Editing a nanobody against a bacterial SAM-dependent methyltransferase

The starting design is a nanobody of 117 residues that sits against a bacterial SAM-dependent methyltransferase using all three CDR loops and part of its framework.

Target sequence: MTQTRPSPWDPAAAPAEADRRLHAPAVARNRDAIRDTLRPLLPDSGLVLEIASGSGEHIVHFAQALPALTFRPSDPAREALASIAAWTAQAGATNVLPPLRIDAADPVWPATLPPGETPAAILCINMIHIAPWAATQGLFRGAGALLPAGAQLILYGPFRRPGRPLEPGNAAFDESLRERDPAWGLRDLGEVKALAVAAGFGAPEVIEMPANNLTVVFGKQAGR

Starting nanobody: QVQLVESGGGLVQSGDSLRLSCTASGRALSDFLLGWYRQAPGKRRELVADIRFFGKKNYADSVKGRFTISRDNTKDTVYLQMNSLKPEDTAVYYCNALDIFTSESYWGKGTQVTVSS

Computed backbone of the complex, before any changes:
């Protein structure tokens, strides 16, 4: 009888397991500013769903700073889900739930949430300019279906604003995004507002952030 | 604050291989989405290959199966292995680095690849 046969999942028989944490060093540069902006916006308690959590470094940072909230990360990529779980475990973040596999462009993505799980807020950092427009459409449609009146959808990233010239750095970045993928690019807040209104949200609150980024807050309106 | 320098271009014959390198200084390449572009005379610059979030690789249809993009973060270098070269691959090749978190884009000065029939 042999118990030493190698397998991918037996640490004694295999090389040291590769670290599944993905590292986005830019997170260290903006996570504190985003955290400080979110603190007065988020409710005192409840569930925060994050769409497109990426590596998981943002949501773990927020969860550590806001222990009265519960966080549900999500991403469409399997590699992101593994990274989120690894970062959560390393941080010992007991208020971060297992990530969900969510593609915001999927018209039925809200059904991915466990029955009875109702977000008190939805957060989306940097997705909408590096994804097809359908992902933004799905984000607002799904957030509108999930969020109760008074709850917020919060976006962060670079945007175009009606009647304002785009900053030179953002203009160069937008050009580079569109050259890399024609479905990518900085989104116009007027067009994003139109999606928000159609999904039952009010006019956004816009908060200036470092590096010409914005935090954009949409409140879910009462059904009238 | 990032400088990108391409190398490895040259004159080759149809069917040959070349390996392009792009080395970054100033910041680590692990901070960026990396890509290779090319511009032939009289044409617009076009994406050849990129490495997207989570290491996902993407290729233009015209180069699929012949070109391979890769990175070595310990050397701050991104590579383009170009096999089975065709005269249509003749262009100046450019390296690009995008920081999607700070909205920054950096370009190299390019390296010429010429494929003779």
């Amino acid at each position: 009888m042999t118990q030493t046969r190698p397998s991918p999942w037996d640490p004694a028989a295999a090389p040291a397991e590769a670290d599944r944490r993905l590292h986005a060093p830019a997170v260290a540069r903006n996570r504190d500013a985003i955290r400080d902006t979110l603190r007065p916006l988020l409710p005192d308690s409840g569930l925060v769903l994050e769409i497109a959590s990426g590596s998981g470094e943002h949501i773990v940072h927020f969860a550590q700073a806001l222990p009265a909230l519960t966080f549900r990360p999500s991403d469409p990529a399997r590699e992101a889900l593994a990274s989120i779980a690894a970062w959560t475990a390393q941080a010992g973040a007991t208020n971060v739930l297992p990530p969900l596999r969510i593609d915001a462009a999927d018209p039925v993505w809200p059904a991915t949430l466990p029955p009875g799980e109702t977000p008190a807020a939805i957060l989306c950092i940097n997705m909408i300019h590096i994804a097809p427009w359908a992902a933004t459409q799905g984000l607002f449609r799904g957030a509108g279906a999930l969020l109760p009146a008074g709850a917020q959808l919060i976006l962060y990233g670079p945007f175009r604003r009606p009647g304002r010239p785009l900053e030179p750095g953002n203009a160069a970045f937008d050009e580079s995004l569109r050259e890399r993928d024609p479905a990518w690019g900085l989104r116009d807040l007027g067009e994003v507002k139109a999606l928000a209104v159609a999904a039952g949200f009010g006019a956004p609150e816009v908060i200036e952030m470092p590096a010409n980024n914005l935090t954009v807050v949409f409140g879910k309106q009462a059904g009238r | 604050q990032v400088q990108l320098v391409e190398s490895g271009g040259g004159l080759v014959q149809s069917g040959d291989s070349l390996r392009l390198s792009c080395t970054a200084s100033g910041r680590a390449l692990s901070d960026f989405l990396l890509g290779w572009y090319r511009q032939a005379p009289g044409k617009r610059r076009e994406l050849v290959a990129d490495i997207r979030f989570f290491g996902k690789k993407n290729y233009a249809d015209s180069v699929k199966g012949r070109f391979t993009i890769s990175r070595d973060n310990t050397k701050d270098t991104v590579y383009l292995q170009m096999n089975s070269l065709k005269p249509e691959d003749t262009a100046v090749y450019y390296c690009n680095a995008l920081d999607i978190f700070t909205s920054e884009s950096y370009w190299g000065k390019g390296t010429q690849v010429t494929v003779s029939s």

Numbering runs sequentially along each chain and follows no antibody scheme. The structures and the direction of every binding change come from computation, and no measurement has confirmed them.

Target R180 lies among binder L33, L34, L47, D50, R52, N96 and L98, while its neighbours E179 and D181 form salt bridges with binder R45 and R52. CDR3 covers target F173, binder D31 and D99 pair with target R29, and binder F54 rests against target L22, A77, E79 and A80. This design is our first reference, and each step is compared with the reference, the best design so far.

Step 1, T102->Q in CDR3, is predicted to strengthen binding. Threonine only grazes target R29, whereas glutamine lies against it, probably thanks to its longer reach. Q102 enters the reference.

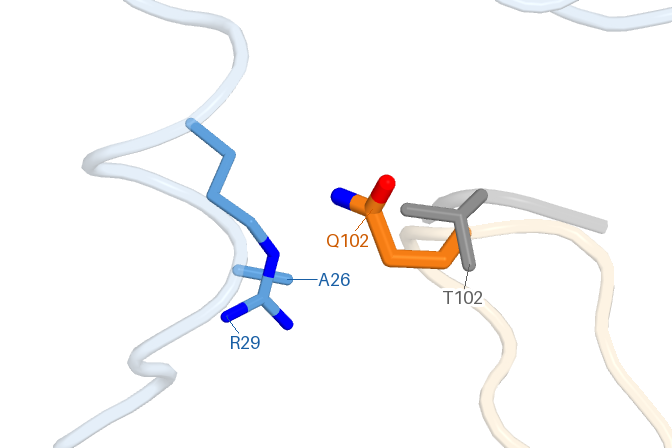
T102->Q near target A26 and R29, with the old side chain gray, the new one orange and target residues blue. Throughout, dashed lines are the polar contacts of just the one model drawn; the text follows the consensus of the predictions, so the two can differ.

Step 2 combines L33->T, G35->P, R52->M and F54->W, and is predicted to weaken binding. Methionine keeps touching target W184 but gives up arginine's salt bridge to D181, and tryptophan retains only target L22. Proline meets target R180, yet binder positions 33, 34, 52 and 96 lose their hydrogen bonds to it. Damage to this polar network is a likely cause, and the reference stays.

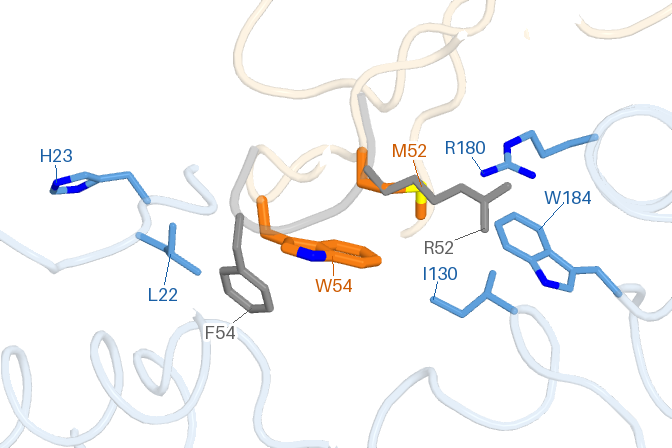
F54->W and R52->M, with the old binder laid onto the new pose, near target L22, R180 and W184.

Step 3 makes L34->F, I100->H, S103->L and E104->W, and predicted binding weakens greatly. In the reference, binder L34 bonds through its backbone to target R180, while I100 and S103 cover target F173. The variant cannot be placed reliably, so its contacts offer no explanation. The edits are dropped.

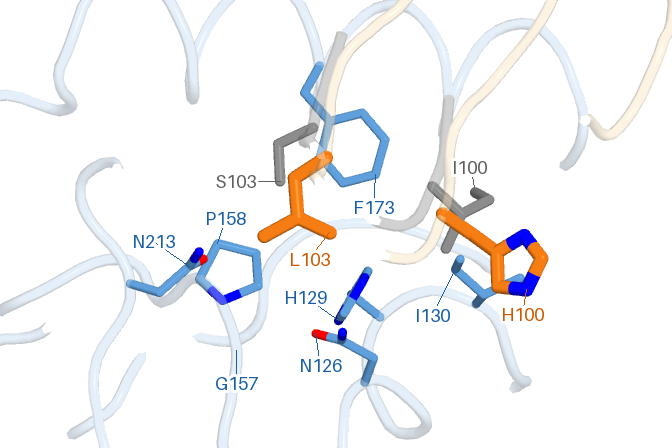
S103->L and I100->H near target I130, P158, F173 and N213.

In step 4, D99->Q and F101->E are predicted to strengthen binding. Position 99 loses its salt bridge to target R29. Meanwhile a phenylalanine lying on target A24 and A26 gives way to a glutamate that touches A26 and V27 and hydrogen bonds to target N30 and N126. A carboxylate suits these amides and may outweigh the lost bridge, though neither edit is tested alone. Both carry forward.

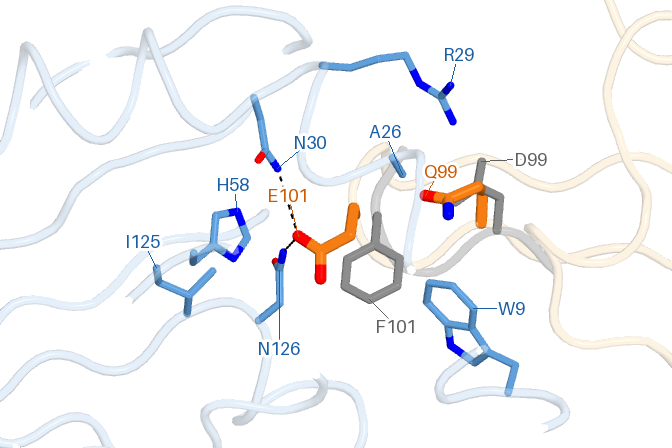
F101->E and D99->Q near target A26, R29, N30 and N126.

Step 5, N96->W with E104->M, is predicted to weaken binding sharply. Binder N96 hydrogen bonds to target R180, whereas E104 only brushes target F173. Tryptophan might crowd the arginine, but without a dependable model of the complex this remains a guess. Neither edit is kept.

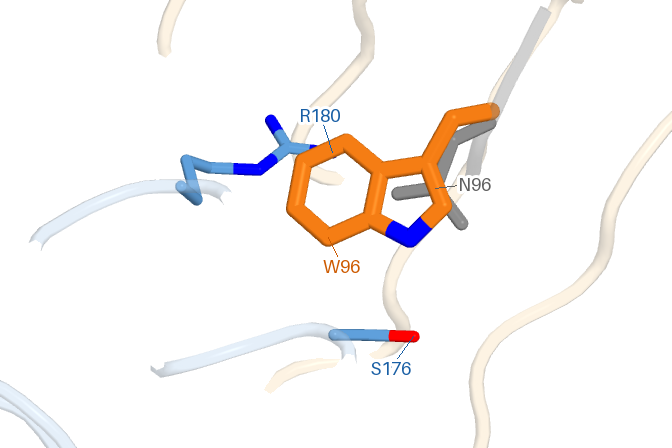
N96->W, with the variant laid onto the earlier pose, near target S176 and R180.

Step 6 brings F54->Y, Q99->E, E101->L and Q102->E, which together are predicted to weaken binding. Both new glutamates form salt bridges with target R29, while binder D31 loses its own. Leucine gives up the hydrogen bonds to target N30 and N126, and tyrosine keeps only target A77 and E79. The added charge pairs apparently do not repay these losses, so the reference stands.

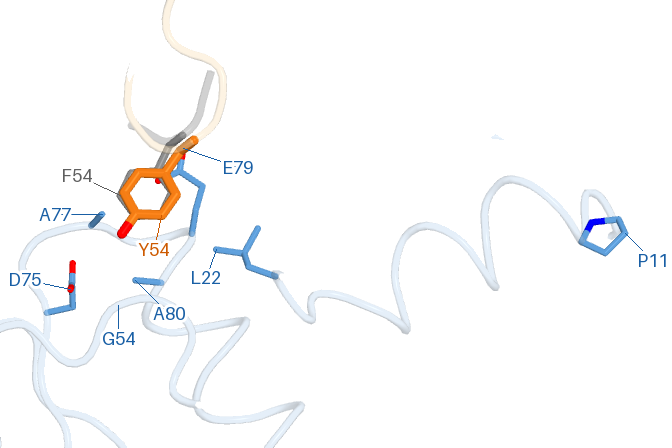
F54->Y near target L22, A77, E79 and A80.

Step 7, F54->Y with L98->I, leaves predicted binding about the same. Isoleucine adds target S176 and L177 to leucine's contacts with F173 and R180. Tyrosine holds the patch around target A77 but lets go of target P8 and P11. Gains and losses may cancel, and the pair is not adopted.

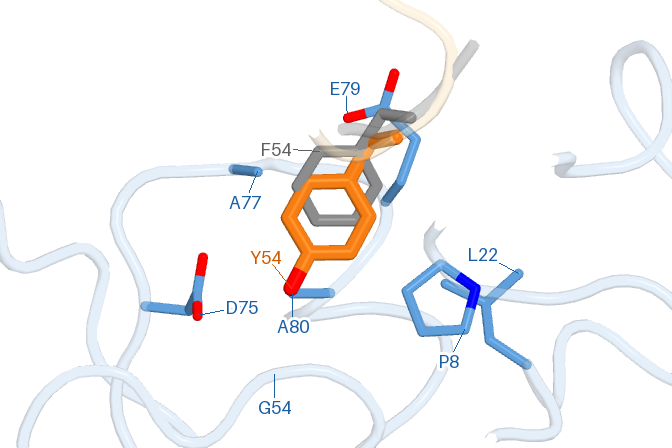
F54->Y near target P8, L22, A77 and E79.

With F32->Y, L34->H, F53->R and S103->I, step 8 is predicted to weaken binding greatly. Binder F53 nestles against target W9, I130 and W184, a hydrophobic surface that probably suits arginine poorly. Isoleucine loses serine's hydrogen bond to target N213, histidine preserves the backbone bond to R180, and tyrosine finds no lasting partner. The whole binder also shifts, making blame hard to assign. All four are discarded.

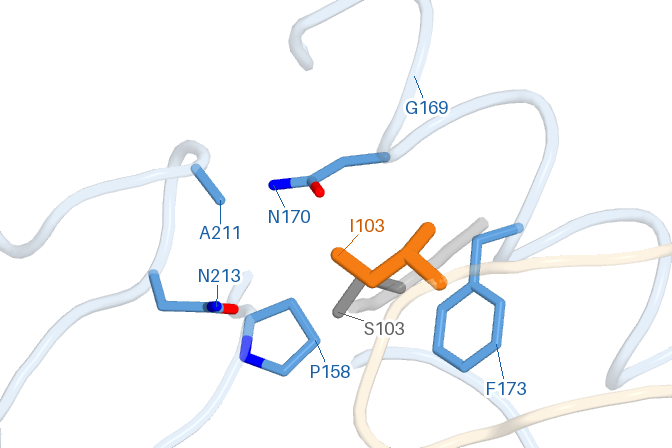
S103->I near target P158, F173 and N213.

Step 9 makes R27->V and D31->N in CDR1, and predicted binding weakens. Valine removes a positive charge from beside target R29, which should ease repulsion. Asparagine still touches target P25 but cannot keep the salt bridge to R29, and binder L33 and F53 leave target W9. These costs seem to dominate, and the reference is unchanged.

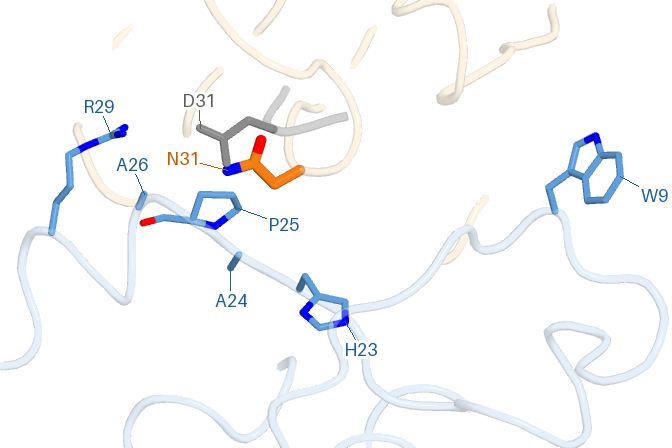
D31->N near target W9, P25 and R29.

Step 10, Q99->H alone, is predicted to weaken binding. Both side chains merely skim target A26, R29 and F173, so local contacts explain little. The effect may be indirect, since binder D31 loses its bridge to target R29 and F54 loses target P8. Glutamine stays.

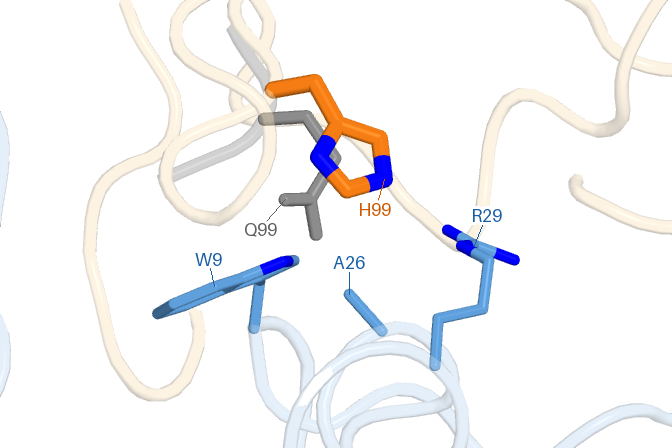
Q99->H near target W9, A26 and R29.

In step 11, D31->E and S103->F are predicted to weaken binding substantially. Despite keeping the charge, glutamate loses target P25 and the bridge to R29. Phenylalanine spreads over target P158, F173 and N213 without serine's hydrogen bond, and binder E101 loses hydrogen bonds to target N30 and N126. Larger side chains may disturb the spacing these polar contacts need. Neither is retained.

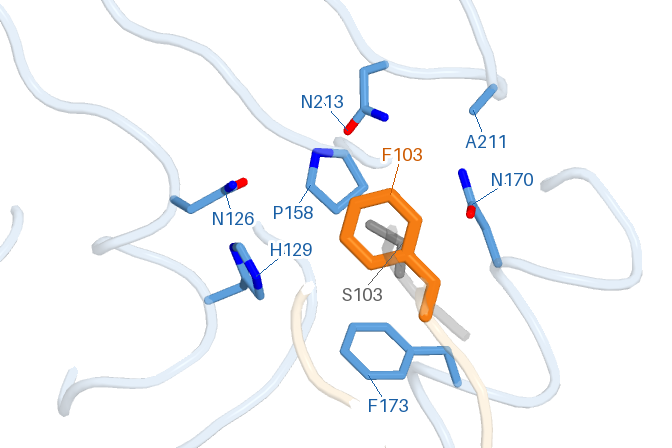
S103->F near target N126, P158, F173 and N213.

Step 12, G55->E in CDR2, has little effect on predicted binding. Glycine lightly touches target W9 and P11, and glutamate makes no stable contact. Backbone bonds to target S7 and P8 disappear, suggesting that they contribute little here. The reference keeps glycine.

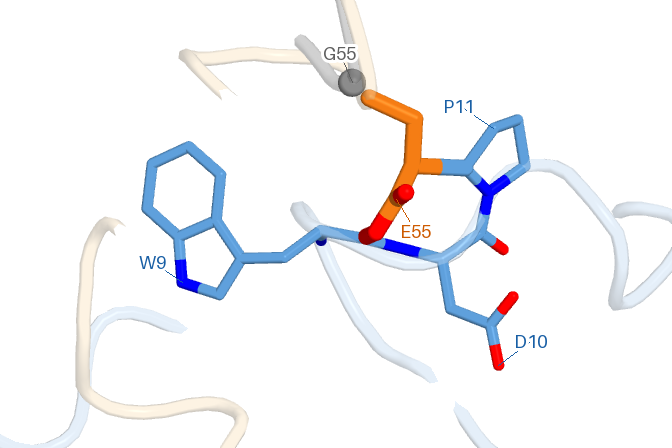
G55->E near target W9, D10 and P11.

Step 13 pairs L33->I with E104->I and is predicted to weaken binding greatly. Position 33 trades contact with target W9 for a backbone bond to R180, and position 104 stays at the fringe of target F173. Binder R52 loses its packing against target D181, but the contacts do not explain so large a drop. The pair is set aside.

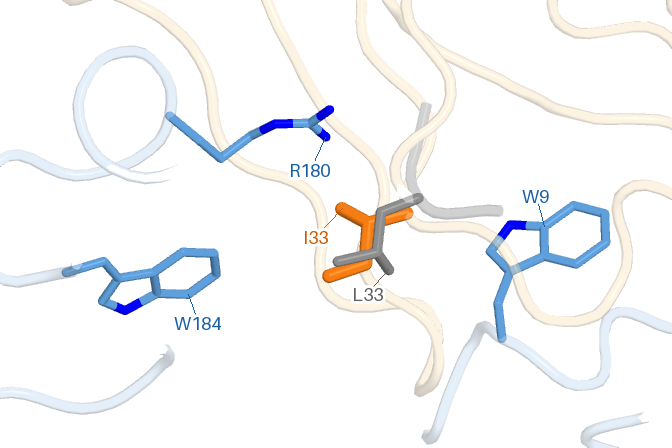
L33->I near target W9, R180 and W184.

Step 14 combines F54->Y, L98->I, Q102->E and S103->P, and is predicted to strengthen binding. Position 102 leaves target R29 to hydrogen bond with target N30 and N213. Proline gives up serine's hydrogen bond but fits against target P158, F173 and N213, and may stiffen the loop. Y54 and I98 repeat their contacts from step 7, where together they were neutral, so the gain probably depends on E102, P103 or both. All four enter the reference.

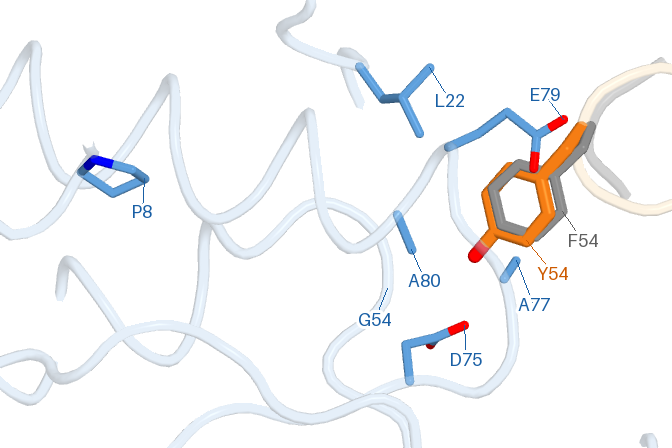
F54->Y among target L22, A77, E79 and A80.

Step 15, Q99->L with E102->N, is predicted to weaken binding sharply. Leucine loosens glutamine's contact with target A26. Asparagine, shorter than glutamate and uncharged, loses the hydrogen bonds to target N30 and N213, which plausibly accounts for part of the drop. The reference holds.

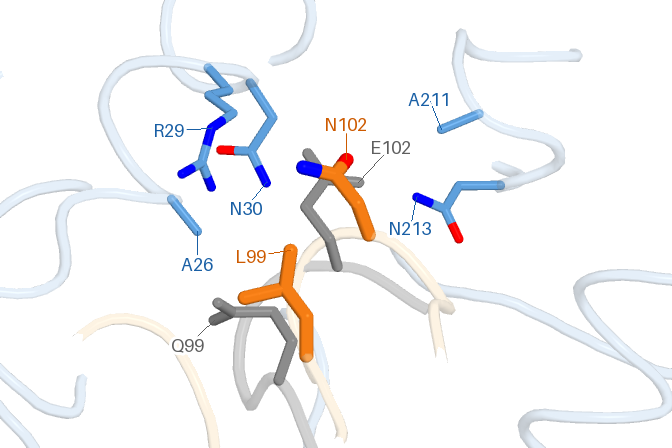
E102->N and Q99->L near target A26, R29, N30 and N213.

Step 16 makes S30->E, L33->N, G55->N and P103->A, and predicted binding weakens greatly. Glutamate touches target P25 but loses serine's bond to the backbone of H23. Binder N33 lacks leucine's contact with target W184, and position 55 remains without a partner. Alanine keeps target F173 but not P158 or N213. Lost nonpolar packing may contribute, and the edits are dropped.

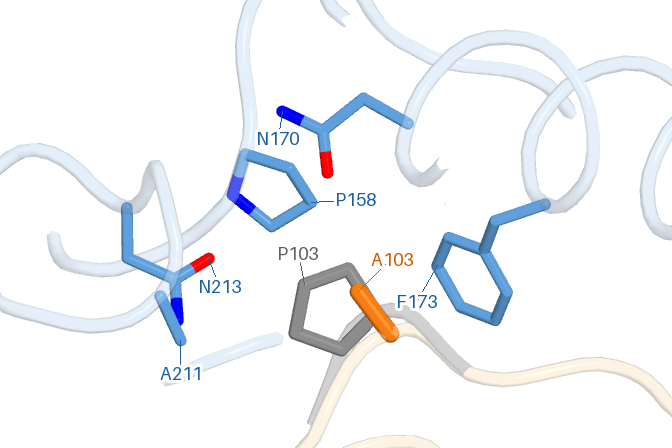
P103->A near target P158, F173 and N213.

The best design is that of step 14, which is predicted to bind far more strongly than the start. Its net edits are F54->Y, L98->I, D99->Q, F101->E, T102->E and S103->P.

Final nanobody: QVQLVESGGGLVQSGDSLRLSCTASGRALSDFLLGWYRQAPGKRRELVADIRFYGKKNYADSVKGRFTISRDNTKDTVYLQMNSLKPEDTAVYYCNAIQIEEPESYWGKGTQVTVSS

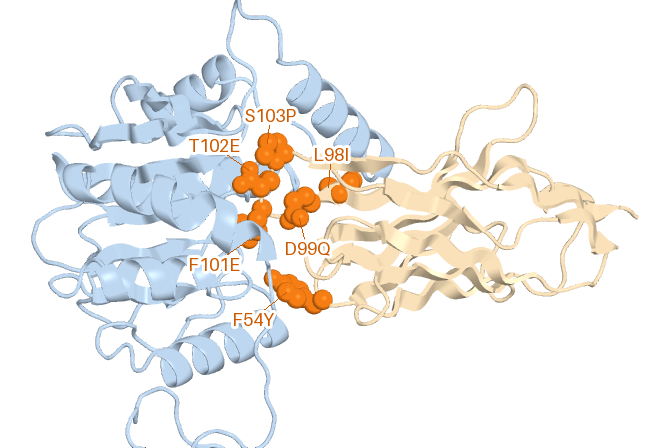
The final complex, with the target pale blue, the binder pale orange and side chains that differ from the start as orange spheres.

For this target, the predictions favor a binder that encloses R180, using an acid at binder position 50, hydrogen bonds from Y37, N96 and the backbone at 33 and 34, and aliphatic side chains at 47 and 98. Binder arginines at 45 and 52 match target E179 and D181. Aromatic rings at binder 53 and 54 cover target I130 and the patch around A77.

In CDR3 they favor glutamine at 99, glutamates at 101 and 102 facing target N30, N126 and N213, and proline at 103 against target P158 and F173. Extra salt bridges to target R29 are no assurance of a predicted gain. The predictions argue against histidine at binder 99 and, less certainly because those edits came in groups, against bulky residues at 96 and 103, a positive charge at 53, hydrophobic residues at 104, and replacing D31, L33 or L34.